Client: The target is pyridoxamine 5'-phosphate oxidase from Planctomycetota.

Target sequence: MNTQKKLIELIHDFDNAMLVTKTDDGGLDARPMAIAEATDDGQLWFVTSRNSGKIAELMLDRDVAVTLQASNKFVTLSGQCRVIDDAAKLDQLWKEAWKVWFPEGKNDPNITLLRVEPDHGEYWDNSGFTGIKYLLRAGKAYVQGERAETDEKINASVSL

Starting minibinder: NEDEEEMKRLLKLFNIKRLENIARQARRAMERSKDGARRKKAEFLYAAARQQIREKKEALSQQ

Predicted complex (target, then binder):
């Protein structure tokens, strides 16, 4: 089982993520963000406003976490987030539906890109046939007074 | 250093309005940061943003 490939494939199942950033006073903040792109090497791209109150905080500390959550699939990522100004990349990523936030379109001067480069991740995948097998193992372990074993198809930590 | 050069490069691409917002955020970080390294980095960011604002305003006055 290639757990890195599994992690990257799971990321593609999500439209939205929670981006967790460090604050000036040593705490953490998080907000939902639409995923503009998840690349085959595990990078995540987001589009946000240049007027966001978090841009300077990201320039001061690039350490972030990203969480991806569904009813039976979860991913956590940690790594670095960079503010990117790249018109060609924006052209590639642009979706007309984003005009609700950027009425001037892809030429809106308030658009900026964020690129997250994960260096570590972990997934939990209880979906489909894998999820059914896990529930059966948990039931067997419960009857026998044992802990259910974890399979890399269900849960793994990945270095990137 | 590389972080400071990256900051300066990115700031050159921003318009005055965004630079003013960045400067305000950097000033807040200087006041709130408990970490000396982060505070020093925020001082650099503030100064760099203010310098870019001055340069861009001067360029506009020459048009």

Consultant: All structures and outcomes here are computed predictions, not measurements, and real binding may differ.

Client: Is M7I/L11K expected to enhance or reduce affinity?

Consultant: It is expected to reduce it greatly. In the parent, M7 and L11 on the binder's first helix both lie against target M59, while the candidate has no reliably predicted placement. A charged lysine probably suits that greasy methionine poorly, though the branched isoleucine may share the blame. The starting design remains the parent.

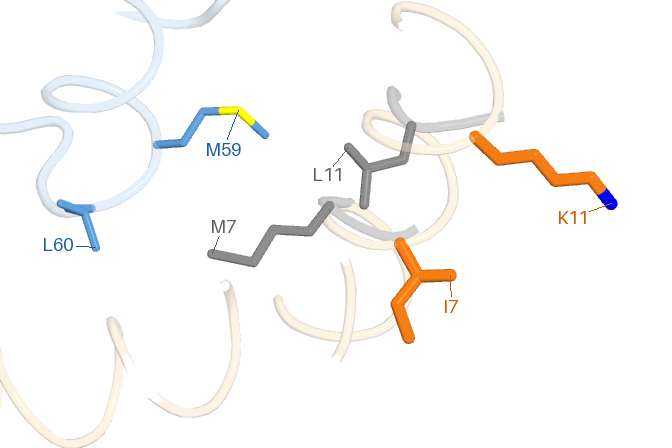
M7I/L11K near target M59 and L60, with old side chains in gray, new ones in orange and target residues in blue. Only one of the repeated predictions is pictured each time, with dashes for its possible hydrogen bonds; the discussion ignores those that don't recur across predictions.

Client: Does F14Y/N21M gain or lose affinity compared with the parent?

Consultant: Neither; predicted affinity is conserved. Binder loop residue F14 only grazes target V83, whereas tyrosine rests on target R50 and M59. On helix 2, N21M gives up faint contact with target N51 and S52. Neighboring contacts both form and break, so the changes may cancel. Neither mutation is kept.

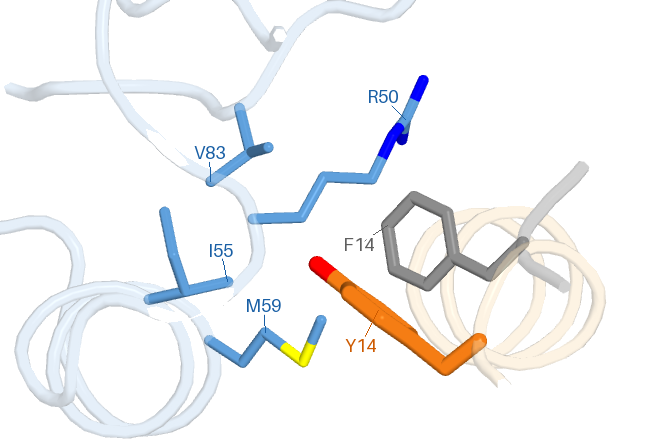
F14Y with target R50, I55, M59 and V83.

Client: How does N21Q/K41R affect affinity?

Consultant: Predicted affinity increases, and this becomes the parent. On helix 3, K41 hydrogen-bonds to the backbone of target L60; arginine, with its broader spread of donors, also reaches the backbone of target M59. Binder Q21 makes no lasting contact, while binder L13 gains a backbone hydrogen bond to target R50. Arginine is a plausible contributor, but the mutations cannot be separated.

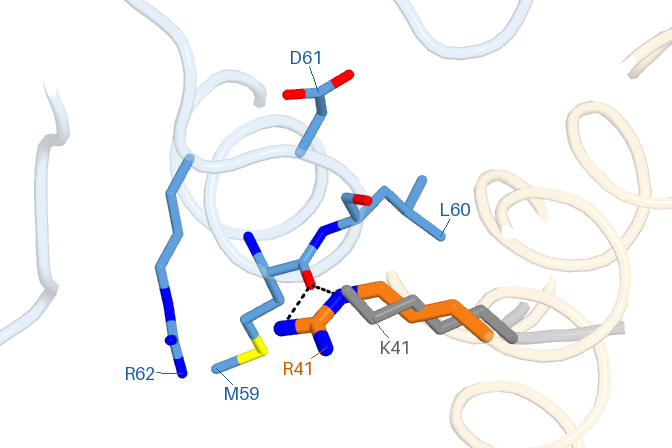
K41R beside target M59, L60, D61 and R62.

Client: Should L13F be affinity-enhancing or affinity-reducing?

Consultant: Reducing, by prediction, so leucine stays. Both side chains at this helix 1 position touch target R50 and D85, but the backbone hydrogen bond to R50 disappears, as do contacts elsewhere with target N51, D24 and L60. The bulkier ring may keep the binder from settling as closely.

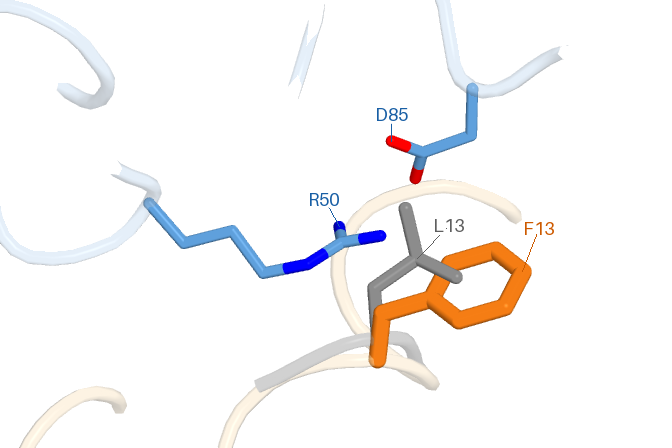
L13F next to target R50 and D85.

Client: Does the M7L/R38Y candidate gain or lose affinity?

Consultant: It is predicted to gain, and both mutations carry forward. Binder M7 now only brushes target M59, and leucine packs against it. On helix 3, R38 trades a salt bridge with target D61 and a hydrogen bond to the target T23 backbone for tyrosine packing over target L60 and D61. Better coverage of the nonpolar patch may explain the joint gain.

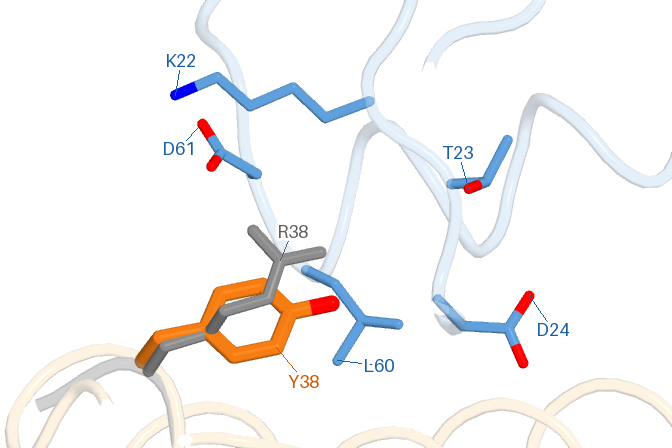
R38Y among target T23, D24, L60 and D61.

Client: What is the effect of R28V/R41K?

Consultant: Computed affinity decreases sharply, and the parent stands. R28 on helix 2 forms a salt bridge with target D24, which the short, neutral valine hardly reaches. Lysine at binder position 41 still touches target L60 but lacks arginine's hydrogen bonds to the target backbone. Either loss could matter.

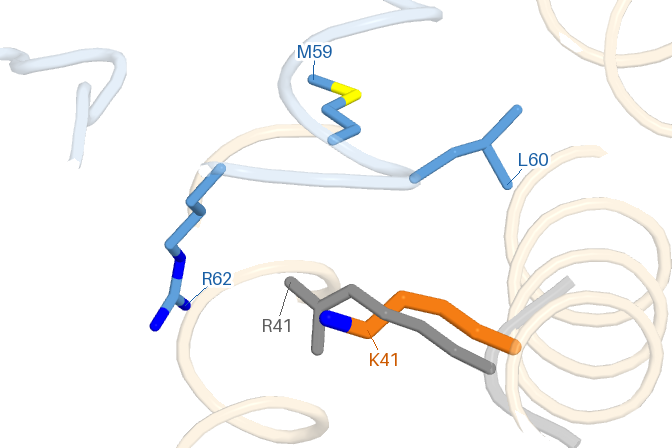
R41K with target M59, L60 and R62.

Client: Would you expect A26L/R41P to enhance or reduce affinity?

Consultant: A large reduction is expected, so it is dropped. In the parent, A26 on helix 2 skims target L60, and binder R41 bonds to the backbone of target M59 and L60. No convincing bound arrangement emerges for the candidate. Proline cannot donate those bonds and tends to break helices, while leucine may crowd the interface.

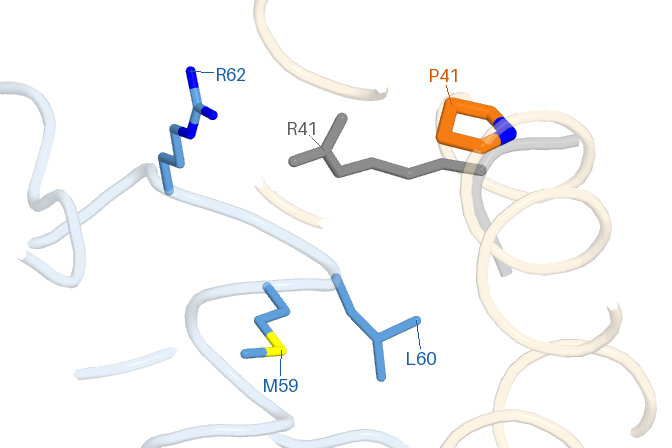
R41P, overlaid on the parent's pose, near target M59, L60 and R62.

Client: Is affinity gained or lost with D3G/A29L?

Consultant: Much is lost in the prediction, and the parent is unchanged. Glycine on helix 1 removes D3's salt bridge to target R62. On helix 2, A29 sits against target L60, whereas leucine meets target D24, A56 and E57. The binder shifts, and its L10 leaves target M59 and V83. The added bulk may pry it aside, or the missing salt bridge may let it slide.

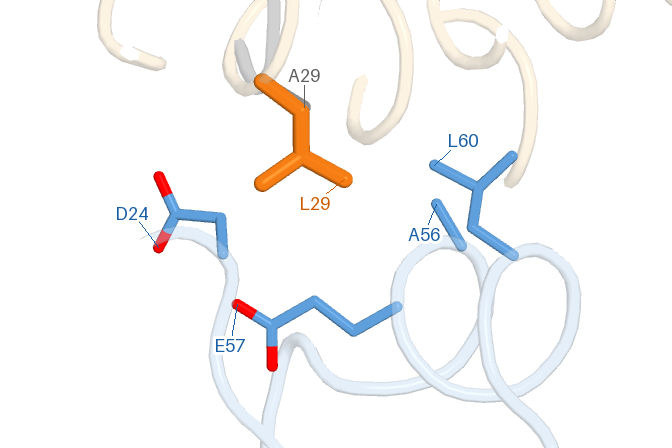
A29L, with the parent overlaid on the new pose, among target D24, A56, E57 and L60.

Client: Evaluate R18L/L45R for me.

Consultant: Modelled affinity falls steeply, and neither mutation is kept. R18 on helix 2 touches target N51, and L45 on helix 3 covers target M59 and L60. The candidate cannot be placed with confidence, so its contacts are unknown. I suspect a mismatch: a charge lands on the nonpolar patch, and a nonpolar group among polar residues.

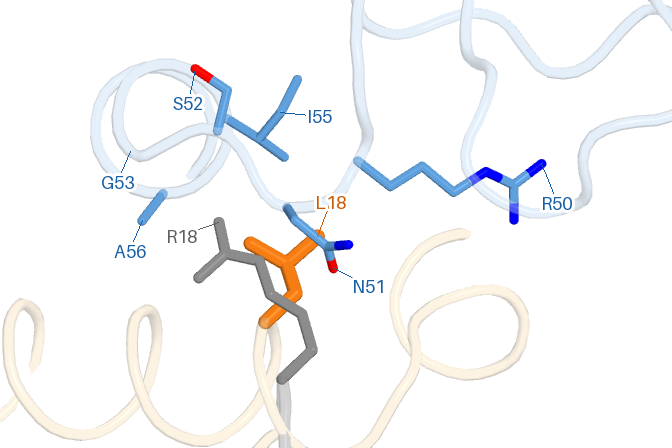
R18L near target R50, N51, S52 and I55.

Client: Is L10W/R41Y likely to strengthen or weaken binding?

Consultant: It is expected to weaken it severely, so the parent stays. L10 on helix 1 fits against target M59 and V83, and binder R41 bonds to the target backbone. With both replaced, no dependable complex is predicted. Tryptophan may be too large, and tyrosine is unlikely to reproduce arginine's bonding geometry.

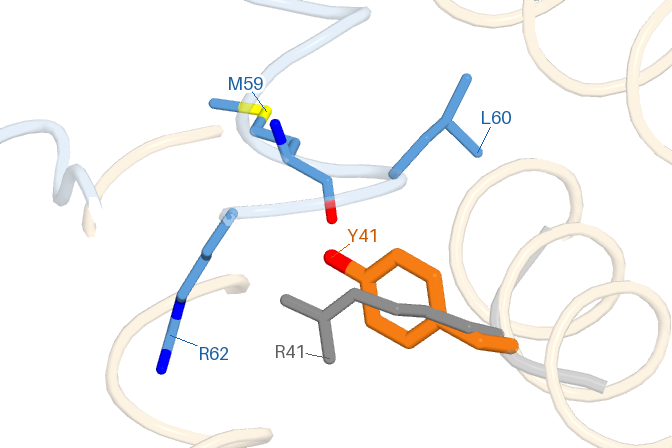
R41Y, superimposed on the parent's pose, beside target M59, L60 and R62.

Client: Does R18Q gain or lose affinity against the parent?

Consultant: It gains a great deal of predicted affinity and becomes the parent. Arginine merely leans on target N51; glutamine hydrogen-bonds to target N51 and N110 and lies against target R50. A neutral amide can both donate and accept hydrogen bonds, and probably avoids repulsion from R50. Binder Q21 also gains a bond to the target N51 backbone, and binder D3 a salt bridge to target R82, although binder R41 loses its bond to target L60.

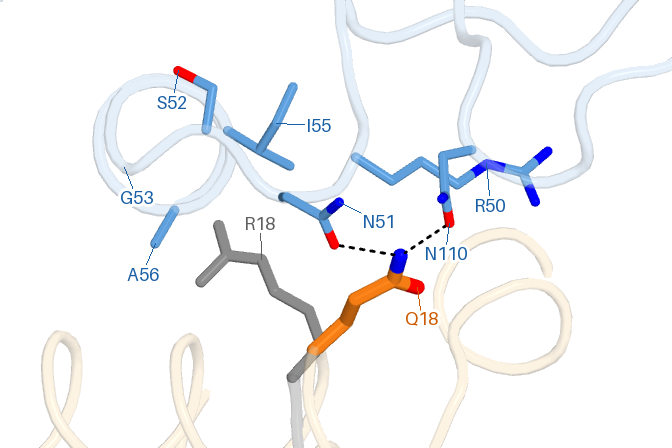
R18Q with target R50, N51 and N110.

Client: What does R41K/L45F do to affinity?

Consultant: Predicted affinity drops a long way, so both helix 3 mutations are discarded. The local contacts don't explain it: lysine bonds to the backbone of target L60 as well as M59, and phenylalanine keeps leucine's partners while adding target A56. Elsewhere, binder D3, Q18 and I22 lose contact with target R82, R50 and A56 respectively, which may reflect a poorer overall fit.

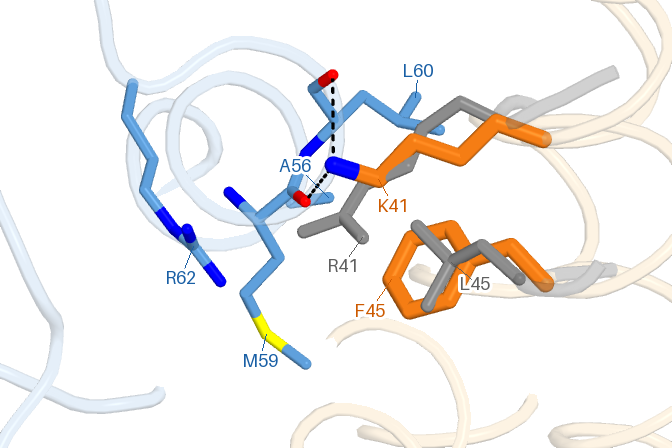
R41K/L45F near target A56, M59, L60 and R62.

Client: Is A29K/Y38H expected to be enhancing or reducing?

Consultant: It is expected to be neither, and the parent is retained. Lysine keeps alanine's contact with target L60, touches target D24 and bonds to the target T23 backbone. Histidine hydrogen-bonds to target D61 but gives up tyrosine's contact with L60. The new polar bonds may only offset the lost packing.

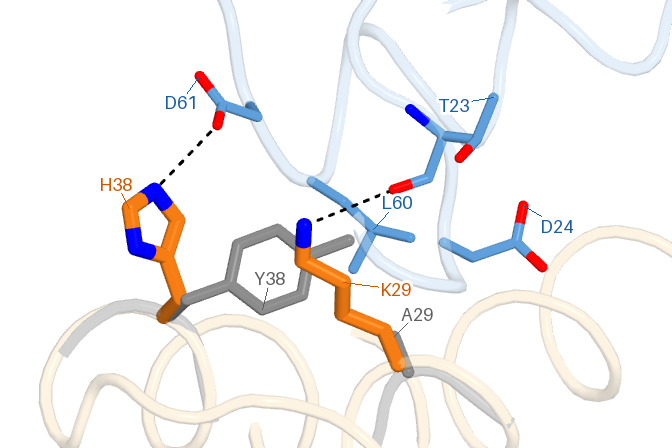
A29K/Y38H among target T23, D24, L60 and D61.

Client: Does the Q25I candidate gain affinity or lose it?

Consultant: Neither; computed affinity is about the same, and glutamine stays. Q25 on helix 2 bonds to the backbone of target G53 and lies over G53 and A56. Isoleucine forfeits the bond but keeps the packing and reaches target D24. Covering this surface may matter more than that particular bond.

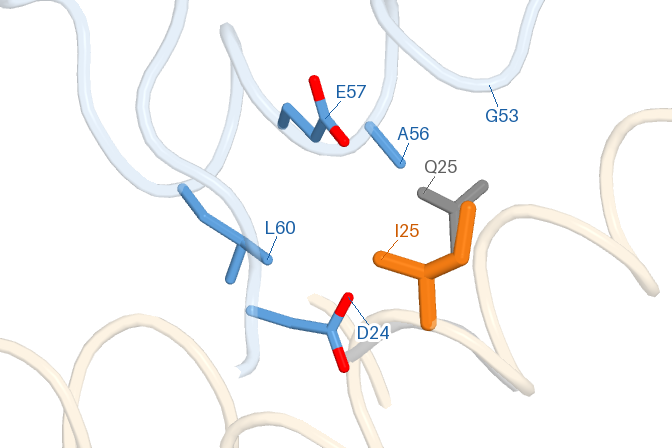
Q25I beside target D24, G53 and A56.

Client: How would you evaluate E6D/A29G?

Consultant: It has no discernible effect on predicted affinity and is not adopted. On helix 1, the shorter aspartate loses E6's salt bridge with target R82. Glycine loses A29's contact with target L60 and just grazes target D24, which binder Y38 now touches. Both lost contacts appear dispensable here.

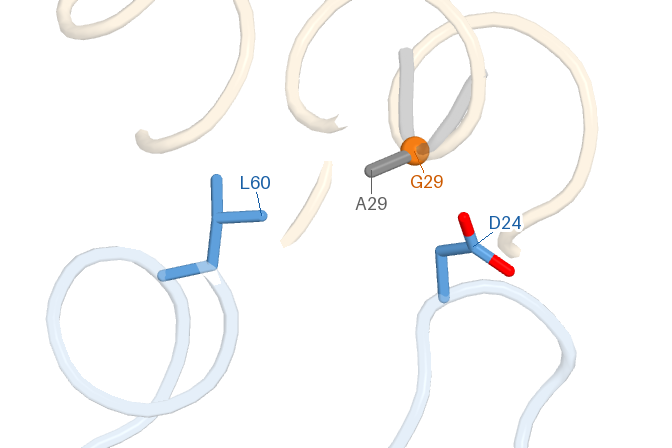
A29G with target D24 and L60.

Client: Should L10A/N15Y enhance or reduce affinity?

Consultant: It is predicted to reduce it heavily, leaving the parent in place. Binder L10 spans target M59 and V83, while loop residue N15 scarcely meets target N110. The candidate has no trustworthy docked position. Alanine probably leaves a hydrophobic gap, though tyrosine could also disturb the binder's loop.

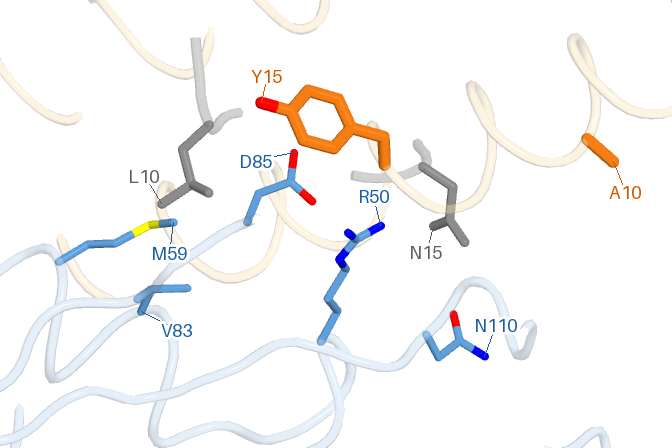
L10A/N15Y, overlaid on the parent's pose, near target M59, V83 and N110.

Client: Does E6K/L13W gain or lose affinity?

Consultant: It loses predicted affinity and is set aside. Lysine breaks E6's salt bridge with target R82 and carries the same charge as that arginine. Tryptophan keeps L13's backbone bond to target R50 and its contact with target D85, even adding a hydrogen bond to D85. Either the charge reversal or the ring's bulk may outweigh that addition.

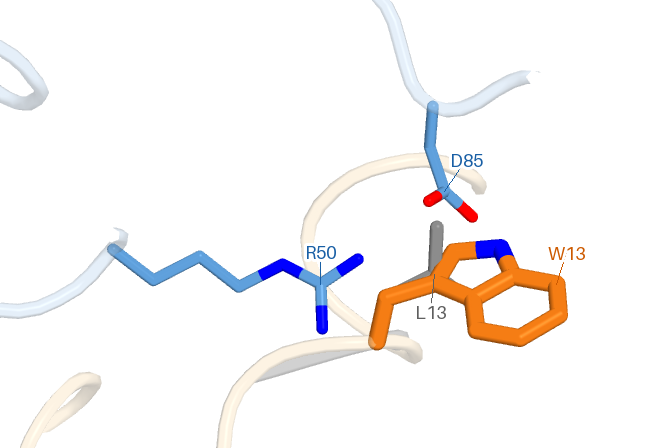
L13W next to target R50 and D85.

Client: Which design is best overall?

Consultant: The one carrying M7L/R18Q/N21Q/R38Y/K41R. Its predicted affinity is far better than the starting design's, and its interface is modelled with confidence.

Final sequence: NEDEEELKRLLKLFNIKQLEQIARQARRAMERSKDGAYRKRAEFLYAAARQQIREKKEALSQQ

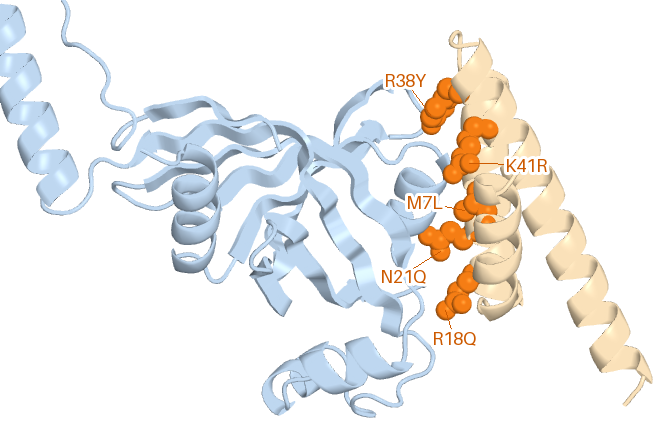
The whole final complex, with the target in pale blue, the binder in pale orange and side chains that differ from the start as orange spheres.

Client: What does this target want from a binder?

Consultant: The predictions favor nonpolar cover over target M59, L60 and V83, supplied by binder leucines 7, 10, 11 and 45 together with F14 and Y38. Beside target R50, N51 and N110, they favor a neutral hydrogen-bonding side chain at binder position 18, where glutamine gives the only gain traceable to a single mutation. They also prefer leucine to phenylalanine at binder position 13.

At the rim, they favor binder R41 against the target backbone, D3 near target R62 and R82, and R28 near target D24, though that evidence comes from paired mutations. Binder position 25 tolerates isoleucine, and position 29 tolerates glycine or lysine in the pairs tried.

Candidates fare poorly in the predictions when they put a charge at binder position 11 or 45, make position 10 much larger or smaller, place an aromatic ring at 13 or 45, or replace R41. Those are the changes to avoid, even where they seem to add a contact.